The target was an AhpC/TSA family protein, or possibly one domain of it, and the binder was a 90-residue minibinder. Every structure and every effect on binding described here came from computation, not measurement.

Target sequence: MKKYSIIFIFLLTIIACNKRKLSEDEEHLNMYFNEKQHTDLSKLNNYFIVVISGNCGSCTEKTIKFLKQLGDRKNYKFSDYKKIVIIPRNNSEVLDSMKNTNIEFIVDEGFELEKYGVNFQRNAFFEFKKSQLFYKDWLYLDNVDTISKKYGFILK

Starting design: PPESLSEEEQREIRERVAALREKVEAIQADPGVSAAEIEAAIAEIDALYAELNKLPDPSLGNREMENFLDAQMKALRLLVIALTDKLKAL

The binder met the target with its second and third helices. On helix 2, Asp46 formed a salt bridge with target Arg89, while Tyr49, Asn53 and Asp57 lay along the stretch from target Ser53 to Cys59. Helix 3 began with Glu66 and Asp70 paired with target Arg122, and Met73 against target Asn55. Binder Arg77, Val80 and Ile81 then gathered around target Phe111, and binder Asp85 and Lys88 paired with target Lys115 and Glu112, respectively. This design was the first baseline.

## Trial 1: I81M

Binder Ile81, on helix 3, rested against target Phe111 and Lys115. With methionine there, the design was expected to be a stronger binder and became the baseline. Met81 kept both contacts and also reached target Glu114, although binder Tyr49 and Asn53 each gave up a hydrogen bond. A longer, unbranched side chain probably spread more easily over this patch.

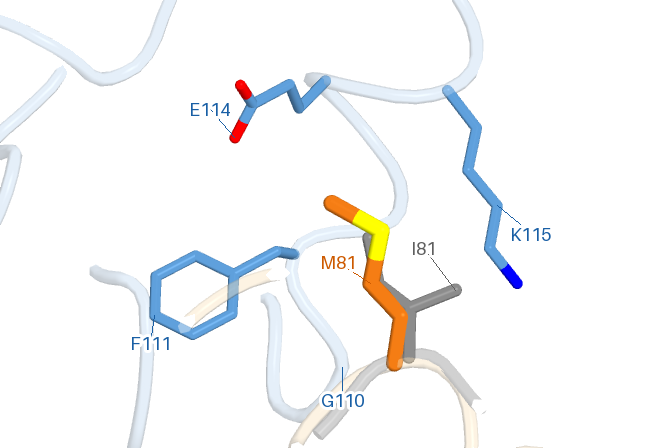
I81M beside target Phe111, Glu114 and Lys115, with the old side chain in gray, the new one in orange and target residues in blue. Each close-up shows one of several predicted models, with close polar atoms joined by dashes; the discussion ignores those that don't recur across predictions.

## Trial 2: R77E

Arg77, midway along binder helix 3, lay against target Phe111 and Phe120 and formed a salt bridge with Glu114. Glutamate made this a far poorer predicted binder, and the baseline stood. No reliable placement on the target emerged. The replacement presumably turned the attraction to Glu114 into repulsion.

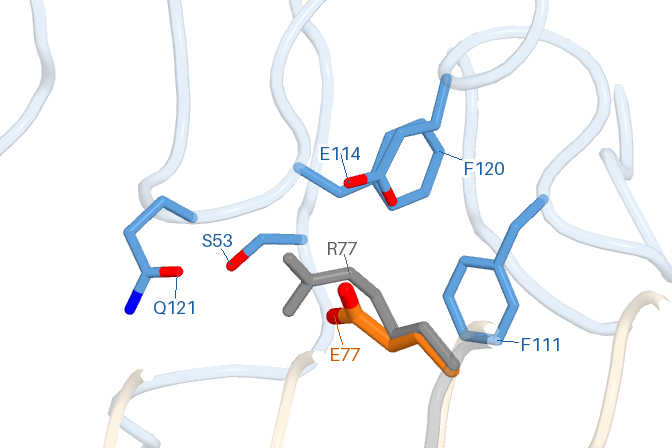
R77E overlaid on the baseline pose, near target Phe111, Glu114 and Phe120.

## Trial 3: R77H

Histidine was next tried in place of binder Arg77, between the same target phenylalanines and Glu114. This variant was expected to be a much weaker binder and was dropped. Its binding position was also uncertain. Histidine is shorter and mostly neutral, so avoiding a negative charge was apparently not enough.

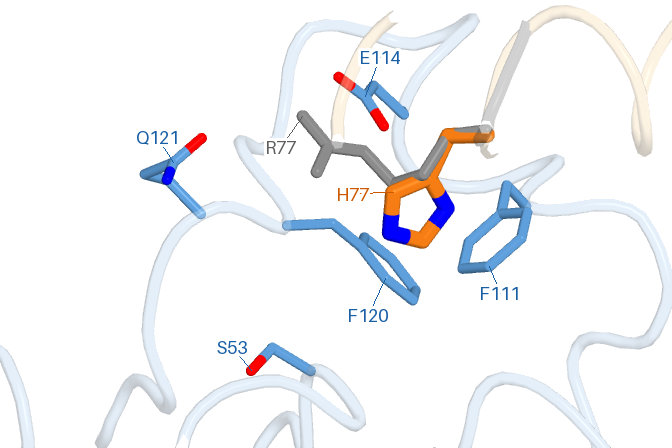
R77H overlaid on the baseline pose, with target Phe111, Glu114 and Phe120.

## Trial 4: T84Q

Binder Thr84, late in helix 3, sat against target Gly110. The glutamine variant was a poorer predicted binder and was not kept. Gln84 only grazed target Arg89, Glu109 and Gly110, and binder Asp46 stopped packing against Arg89. Glycine lets a helix approach closely, which may have left little room for a long side chain.

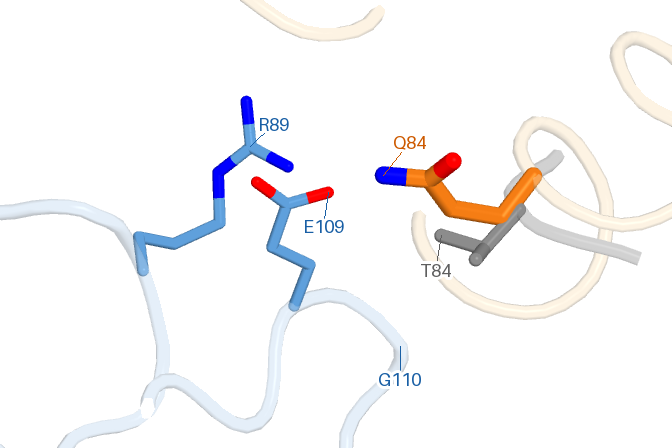
T84Q near target Arg89, Glu109 and Gly110.

## Trial 5: M73F

Met73, on binder helix 3, leaned on target Asn55. Phenylalanine gave a better predicted binder, and the baseline now carried I81M and M73F. Phe73 touched the same asparagine, while binder Tyr49 gained packing on it, binder Asn53 regained a backbone hydrogen bond with target Gly57, and binder Asp57 met target Cys59. A flat, rigid ring may have supported the Asn55 loop better than flexible methionine.

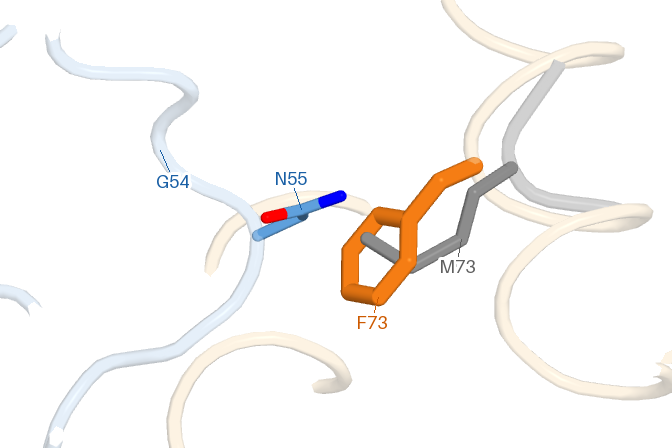
M73F beside target Gly54 and Asn55.

## Trial 6: N53E

Binder Asn53, on helix 2, hydrogen-bonded to the target backbone from Gly54 to Gly57 and packed along that loop. With glutamate, the design was expected to be neither a stronger nor a weaker binder, so asparagine stayed. Glu53 lost the side-chain hydrogen bonds but packed on target Gly54, Cys56 and Gly57 and kept the backbone-to-backbone bond. Binder Tyr49 traded packing on target Asn55 for a hydrogen bond, perhaps offsetting the loss.

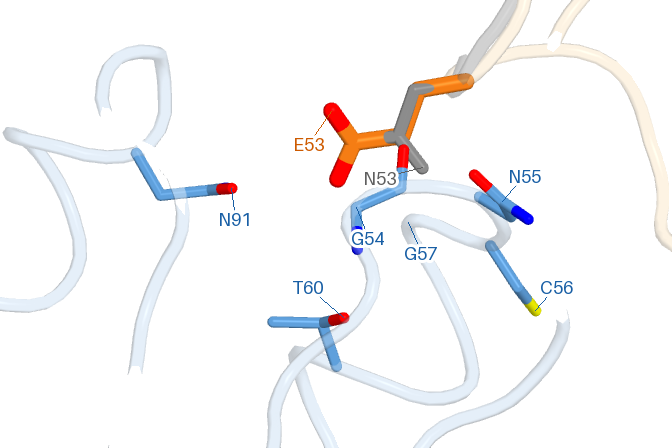
N53E along target Gly54, Asn55, Cys56 and Gly57.

## Trial 7: R77I

Isoleucine replaced binder Arg77, the partner of target Phe111, Phe120 and Glu114. The result was a far poorer predicted binder, leaving the baseline unchanged. Ile77 touched target Phe111 and Gln121 but neither Phe120 nor Glu114. Binder Asp70 and Lys74 made new contacts with Gln121, while binder Tyr49 and Asn53 lost packing on the Asn55 loop. Hydrophobic contact seemingly could not substitute for arginine's reach and charge.

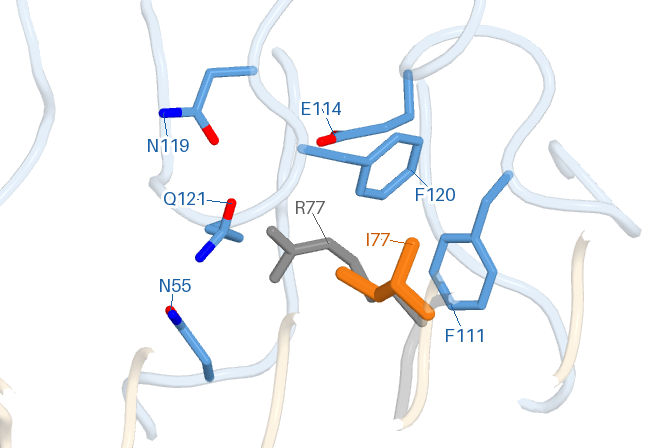
R77I among target Phe111, Glu114, Phe120 and Gln121.

## Trial 8: E66S and D85E

These replacements lay at opposite ends of binder helix 3. Glu66 formed a salt bridge with target Arg122, and Asp85 formed one with target Lys115 while sitting near the like-charged Glu112. The double variant was expected to be a weaker binder and was set aside. Ser66 offered Arg122 a hydrogen bond instead, and Glu85 kept both of aspartate's charge interactions. Binder Asp70 lost its hydrogen bond to target Gln121, and Met81 its contact with target Glu114. Either replacement could have been responsible.

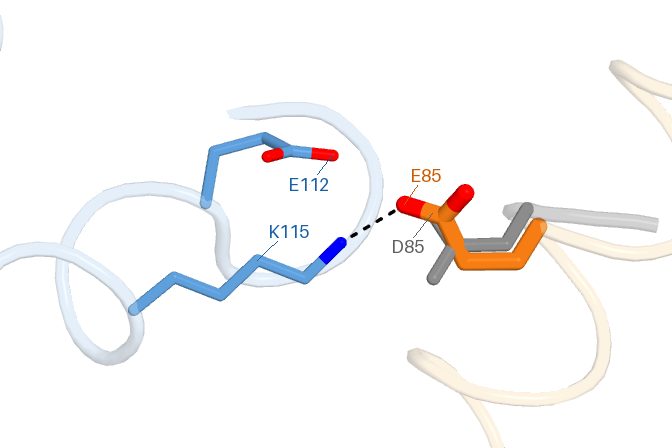
D85E beside target Glu112 and Lys115.

## Trial 9: E66D

Binder Glu66, paired with target Arg122, was shortened to aspartate. The variant was about as good a predicted binder as the baseline and was not adopted. Asp66 kept the salt bridge, though binder Asp57 lost touch with target Cys59. The flexible arginine could probably accommodate either length of acid.

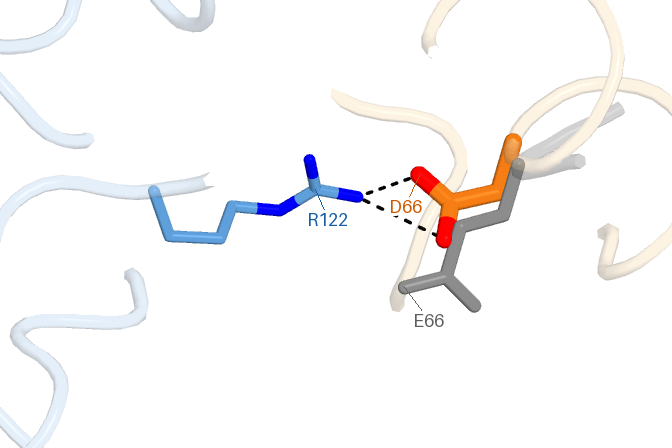
E66D beside target Arg122.

## Trial 10: T84S

Serine removed a methyl group from binder Thr84, which rested on target Gly110. The design was expected to be an equally strong binder, more or less, and threonine was retained. Ser84 only brushed target Gly110 and Glu112, and the contact between binder Asp57 and target Cys59 again disappeared. Together with the glutamine result, this suggested that staying small mattered more here than the packing itself.

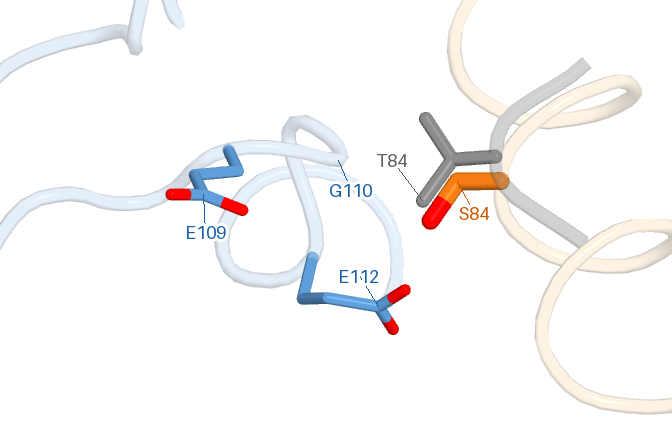
T84S near target Glu109, Gly110 and Glu112.

## Trial 11: D70S

Binder Asp70, on helix 3, packed against and hydrogen-bonded to target Gln121 and formed a salt bridge with Arg122. Serine produced a poorer predicted binder, so the baseline held. Ser70 had no lasting contact with the target, and binder Asp57 and Leu60 lost contact with target Cys59 and Asp142, respectively. Serine probably lacked the charge and reach to hold this loop.

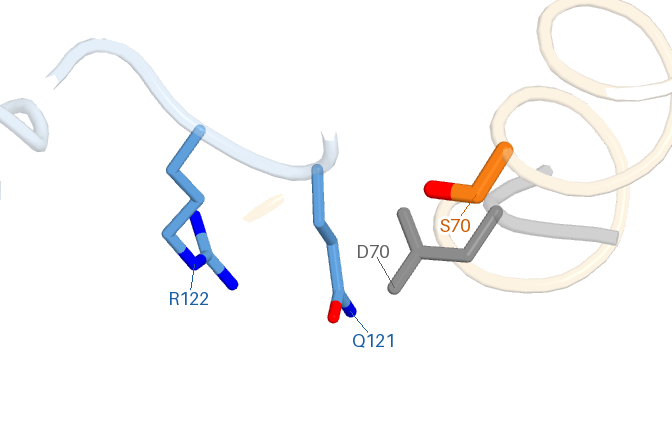
D70S near target Gln121 and Arg122.

## Trial 12: D70N and M81Y

Binder Asp70 engaged target Gln121 and Arg122, and binder Met81 covered target Phe111, Glu114 and Lys115. With asparagine and tyrosine in their places, the design was expected to be a weaker binder and was discarded. Asn70 made only glancing contacts. Tyr81 lay on target Glu112 and Lys115, away from Phe111, and binder Asp85 lost its salt bridge to Lys115. The missing charge at position 70 fitted the serine result, but the bulky ring may also have contributed.

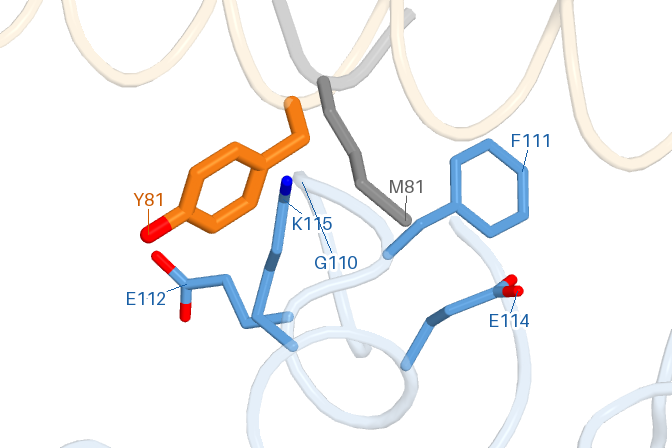
M81Y among target Phe111, Glu112, Glu114 and Lys115.

## Trial 13: I42Y

Ile42, on binder helix 2, was only just within reach of target Arg89. Tyrosine yielded a better predicted binder, and I42Y joined the baseline. Tyr42 packed against Arg89, with no changes in contacts elsewhere. Aromatic rings sit well against arginine's flat, charged end, and the longer side chain probably closed a gap.

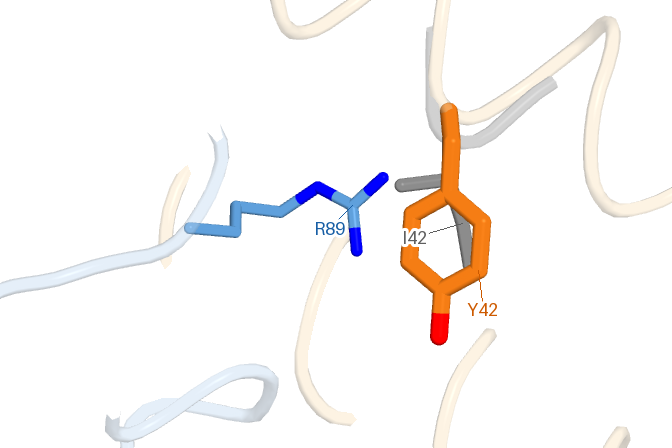
I42Y beside target Arg89.

## Trial 14: F73L

Binder Phe73, lying against target Asn55, was changed to leucine. A much weaker binder was expected from this replacement, and phenylalanine remained. The complex could not be modelled with confidence. Since methionine had been workable and phenylalanine better, shape and reach seemed to matter beyond hydrophobicity, and branched leucine may have fallen short.

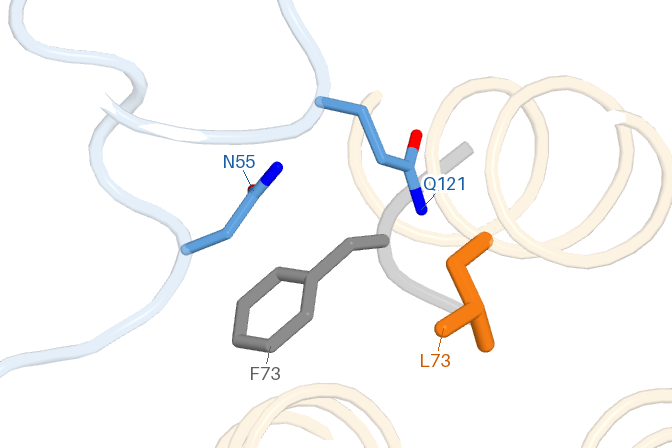
F73L near target Asn55 and Gln121.

## Trial 15: Y49T and R77F

Binder Tyr49, on helix 2, hydrogen-bonded to the backbone of target Ser53 and packed on Gly54, Asn55 and Phe111. Binder Arg77 still contacted target Phe111, Phe120 and Glu114. Replacing both gave a far poorer predicted binder, which was not carried forward. It had no dependable bound arrangement. Given the earlier trials, losing arginine might have been sufficient, so the cost of threonine remained unknown.

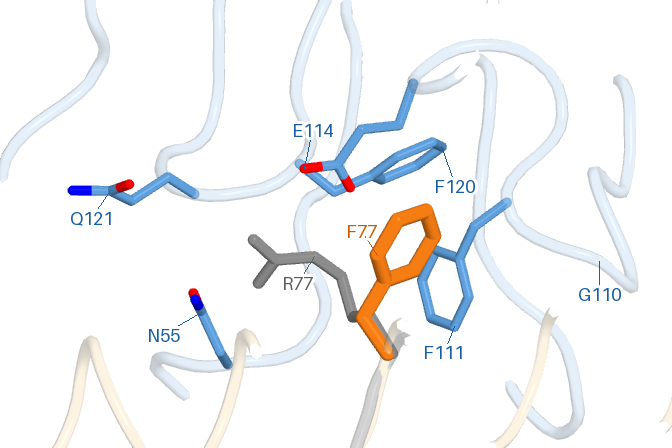
R77F overlaid on the baseline pose, near target Phe111, Glu114 and Phe120.

## Trial 16: P56F and P58L

Binder Pro56 and Pro58, at the end of helix 2, had no persistent contact with the target. With phenylalanine and leucine, the design was expected to be a much stronger binder, and both replacements entered the baseline. Phe56 packed on target Cys56 and Arg122, whereas Leu58 stayed clear of the target. Binder Asp46 gained packing on target Arg89, and Asp57 a hydrogen bond to the backbone of target Gly57. Binder Asn53 shifted its backbone bonding from target Cys56 to Asn55, and both it and Tyr49 lost some packing. The new ring may have added useful surface, and removing prolines may have relaxed the backbone, but neither replacement was tested alone.

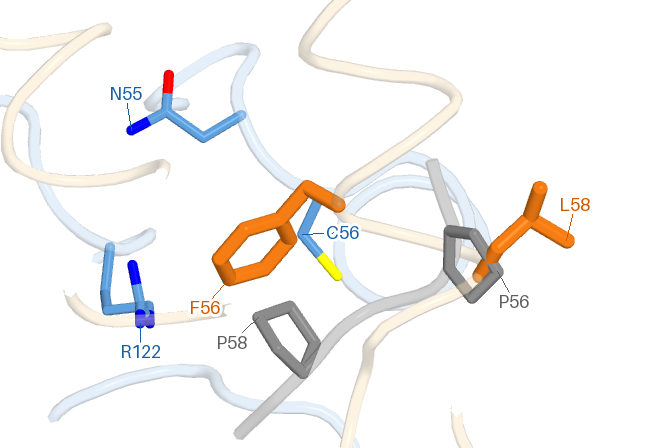
P56F and P58L near target Asn55, Cys56 and Arg122, with the previous binder overlaid on the new pose.

## Trial 17: D46E and E66D

Binder Asp46 packed on target Arg89 and Asn90 and formed a salt bridge with the arginine, while binder Glu66 now only skimmed target Arg122. Exchanging the two acids made a far poorer predicted binder, and the baseline was kept. Glu46 preserved aspartate's contacts, and Asp66 had no consistent partner. Binder Glu39 gained a salt bridge to Arg89, but binder Val80 lost contact with that residue, and Leu60 with target Cys56. E66D had been neutral on an earlier baseline, which cast suspicion on D46E without isolating it. The contacts did not explain so large a drop.

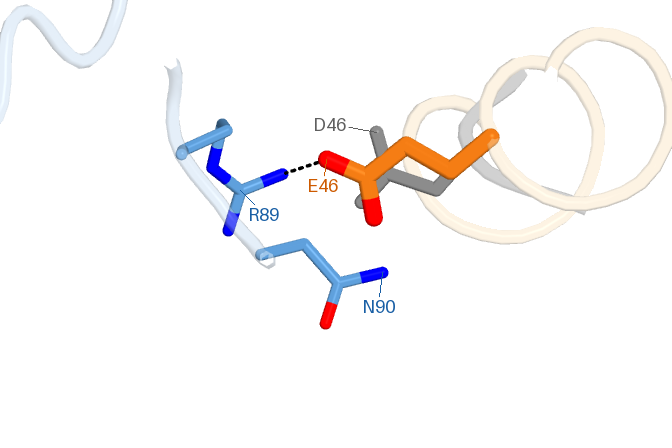
D46E beside target Arg89 and Asn90.

## Trial 18: Y49D and D85L

Binder Tyr49 packed against and hydrogen-bonded to target Asn55, and binder Asp85 paired with target Lys115 near Glu112. The variant with aspartate and leucine was expected to be a much weaker binder and was not retained. Where it would sit was unclear. Losing the ring, losing the salt bridge, or both could have been the cause.

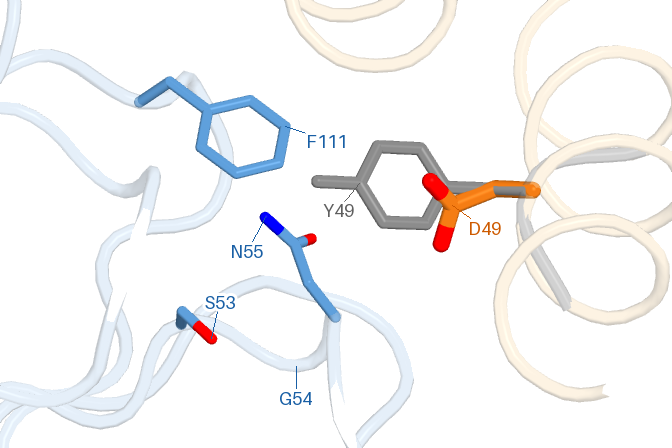
Y49D overlaid on the baseline pose, near target Ser53, Gly54, Asn55 and Phe111.

## The final design

The best design came from trial 16 and carried I42Y, P56F, P58L, M73F and I81M. It was a far better predicted binder than the starting design, with a confidently modelled interface.

Final sequence: PPESLSEEEQREIRERVAALREKVEAIQADPGVSAAEIEAAYAEIDALYAELNKLFDLSLGNREMENFLDAQFKALRLLVMALTDKLKAL

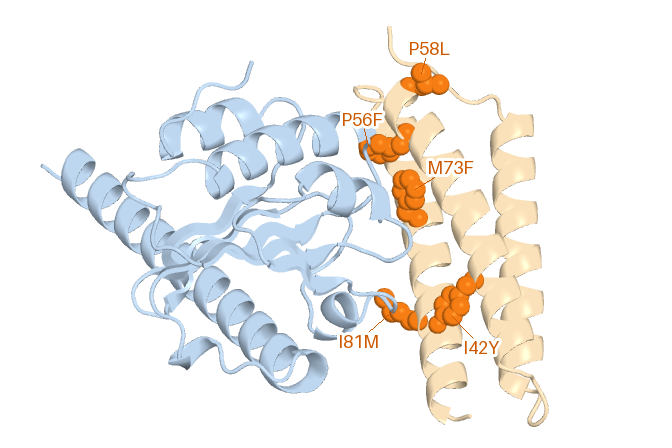
The final complex, with the target in pale blue, the binder in pale orange and side chains that differ from the start as orange spheres.

## What this target wanted from a binder

The predictions favored a long, positively charged arginine at binder position 77, lying against target Phe111 and Phe120 and pairing with Glu114. They also favored aspartate at 70 for target Gln121 and Arg122, and methionine over isoleucine at 81 beside target Phe111.

Aromatic rings were preferred against the target's loops: tyrosine at binder position 42 on Arg89, phenylalanine at 73 on Asn55, and phenylalanine at 56 on Cys56 and Arg122, the last tested only with Leu58. Binder Asp46, Tyr49 and Asp85 appeared worth keeping, though each was changed only in a pair. Position 84 suited a small side chain, position 53 accepted asparagine or glutamate, and position 66 tolerated either acid when changed alone.

The predictions argued against giving up binder Arg77, removing the charge at 70, placing leucine at 73, or putting a long side chain such as glutamine at 84, opposite target Gly110.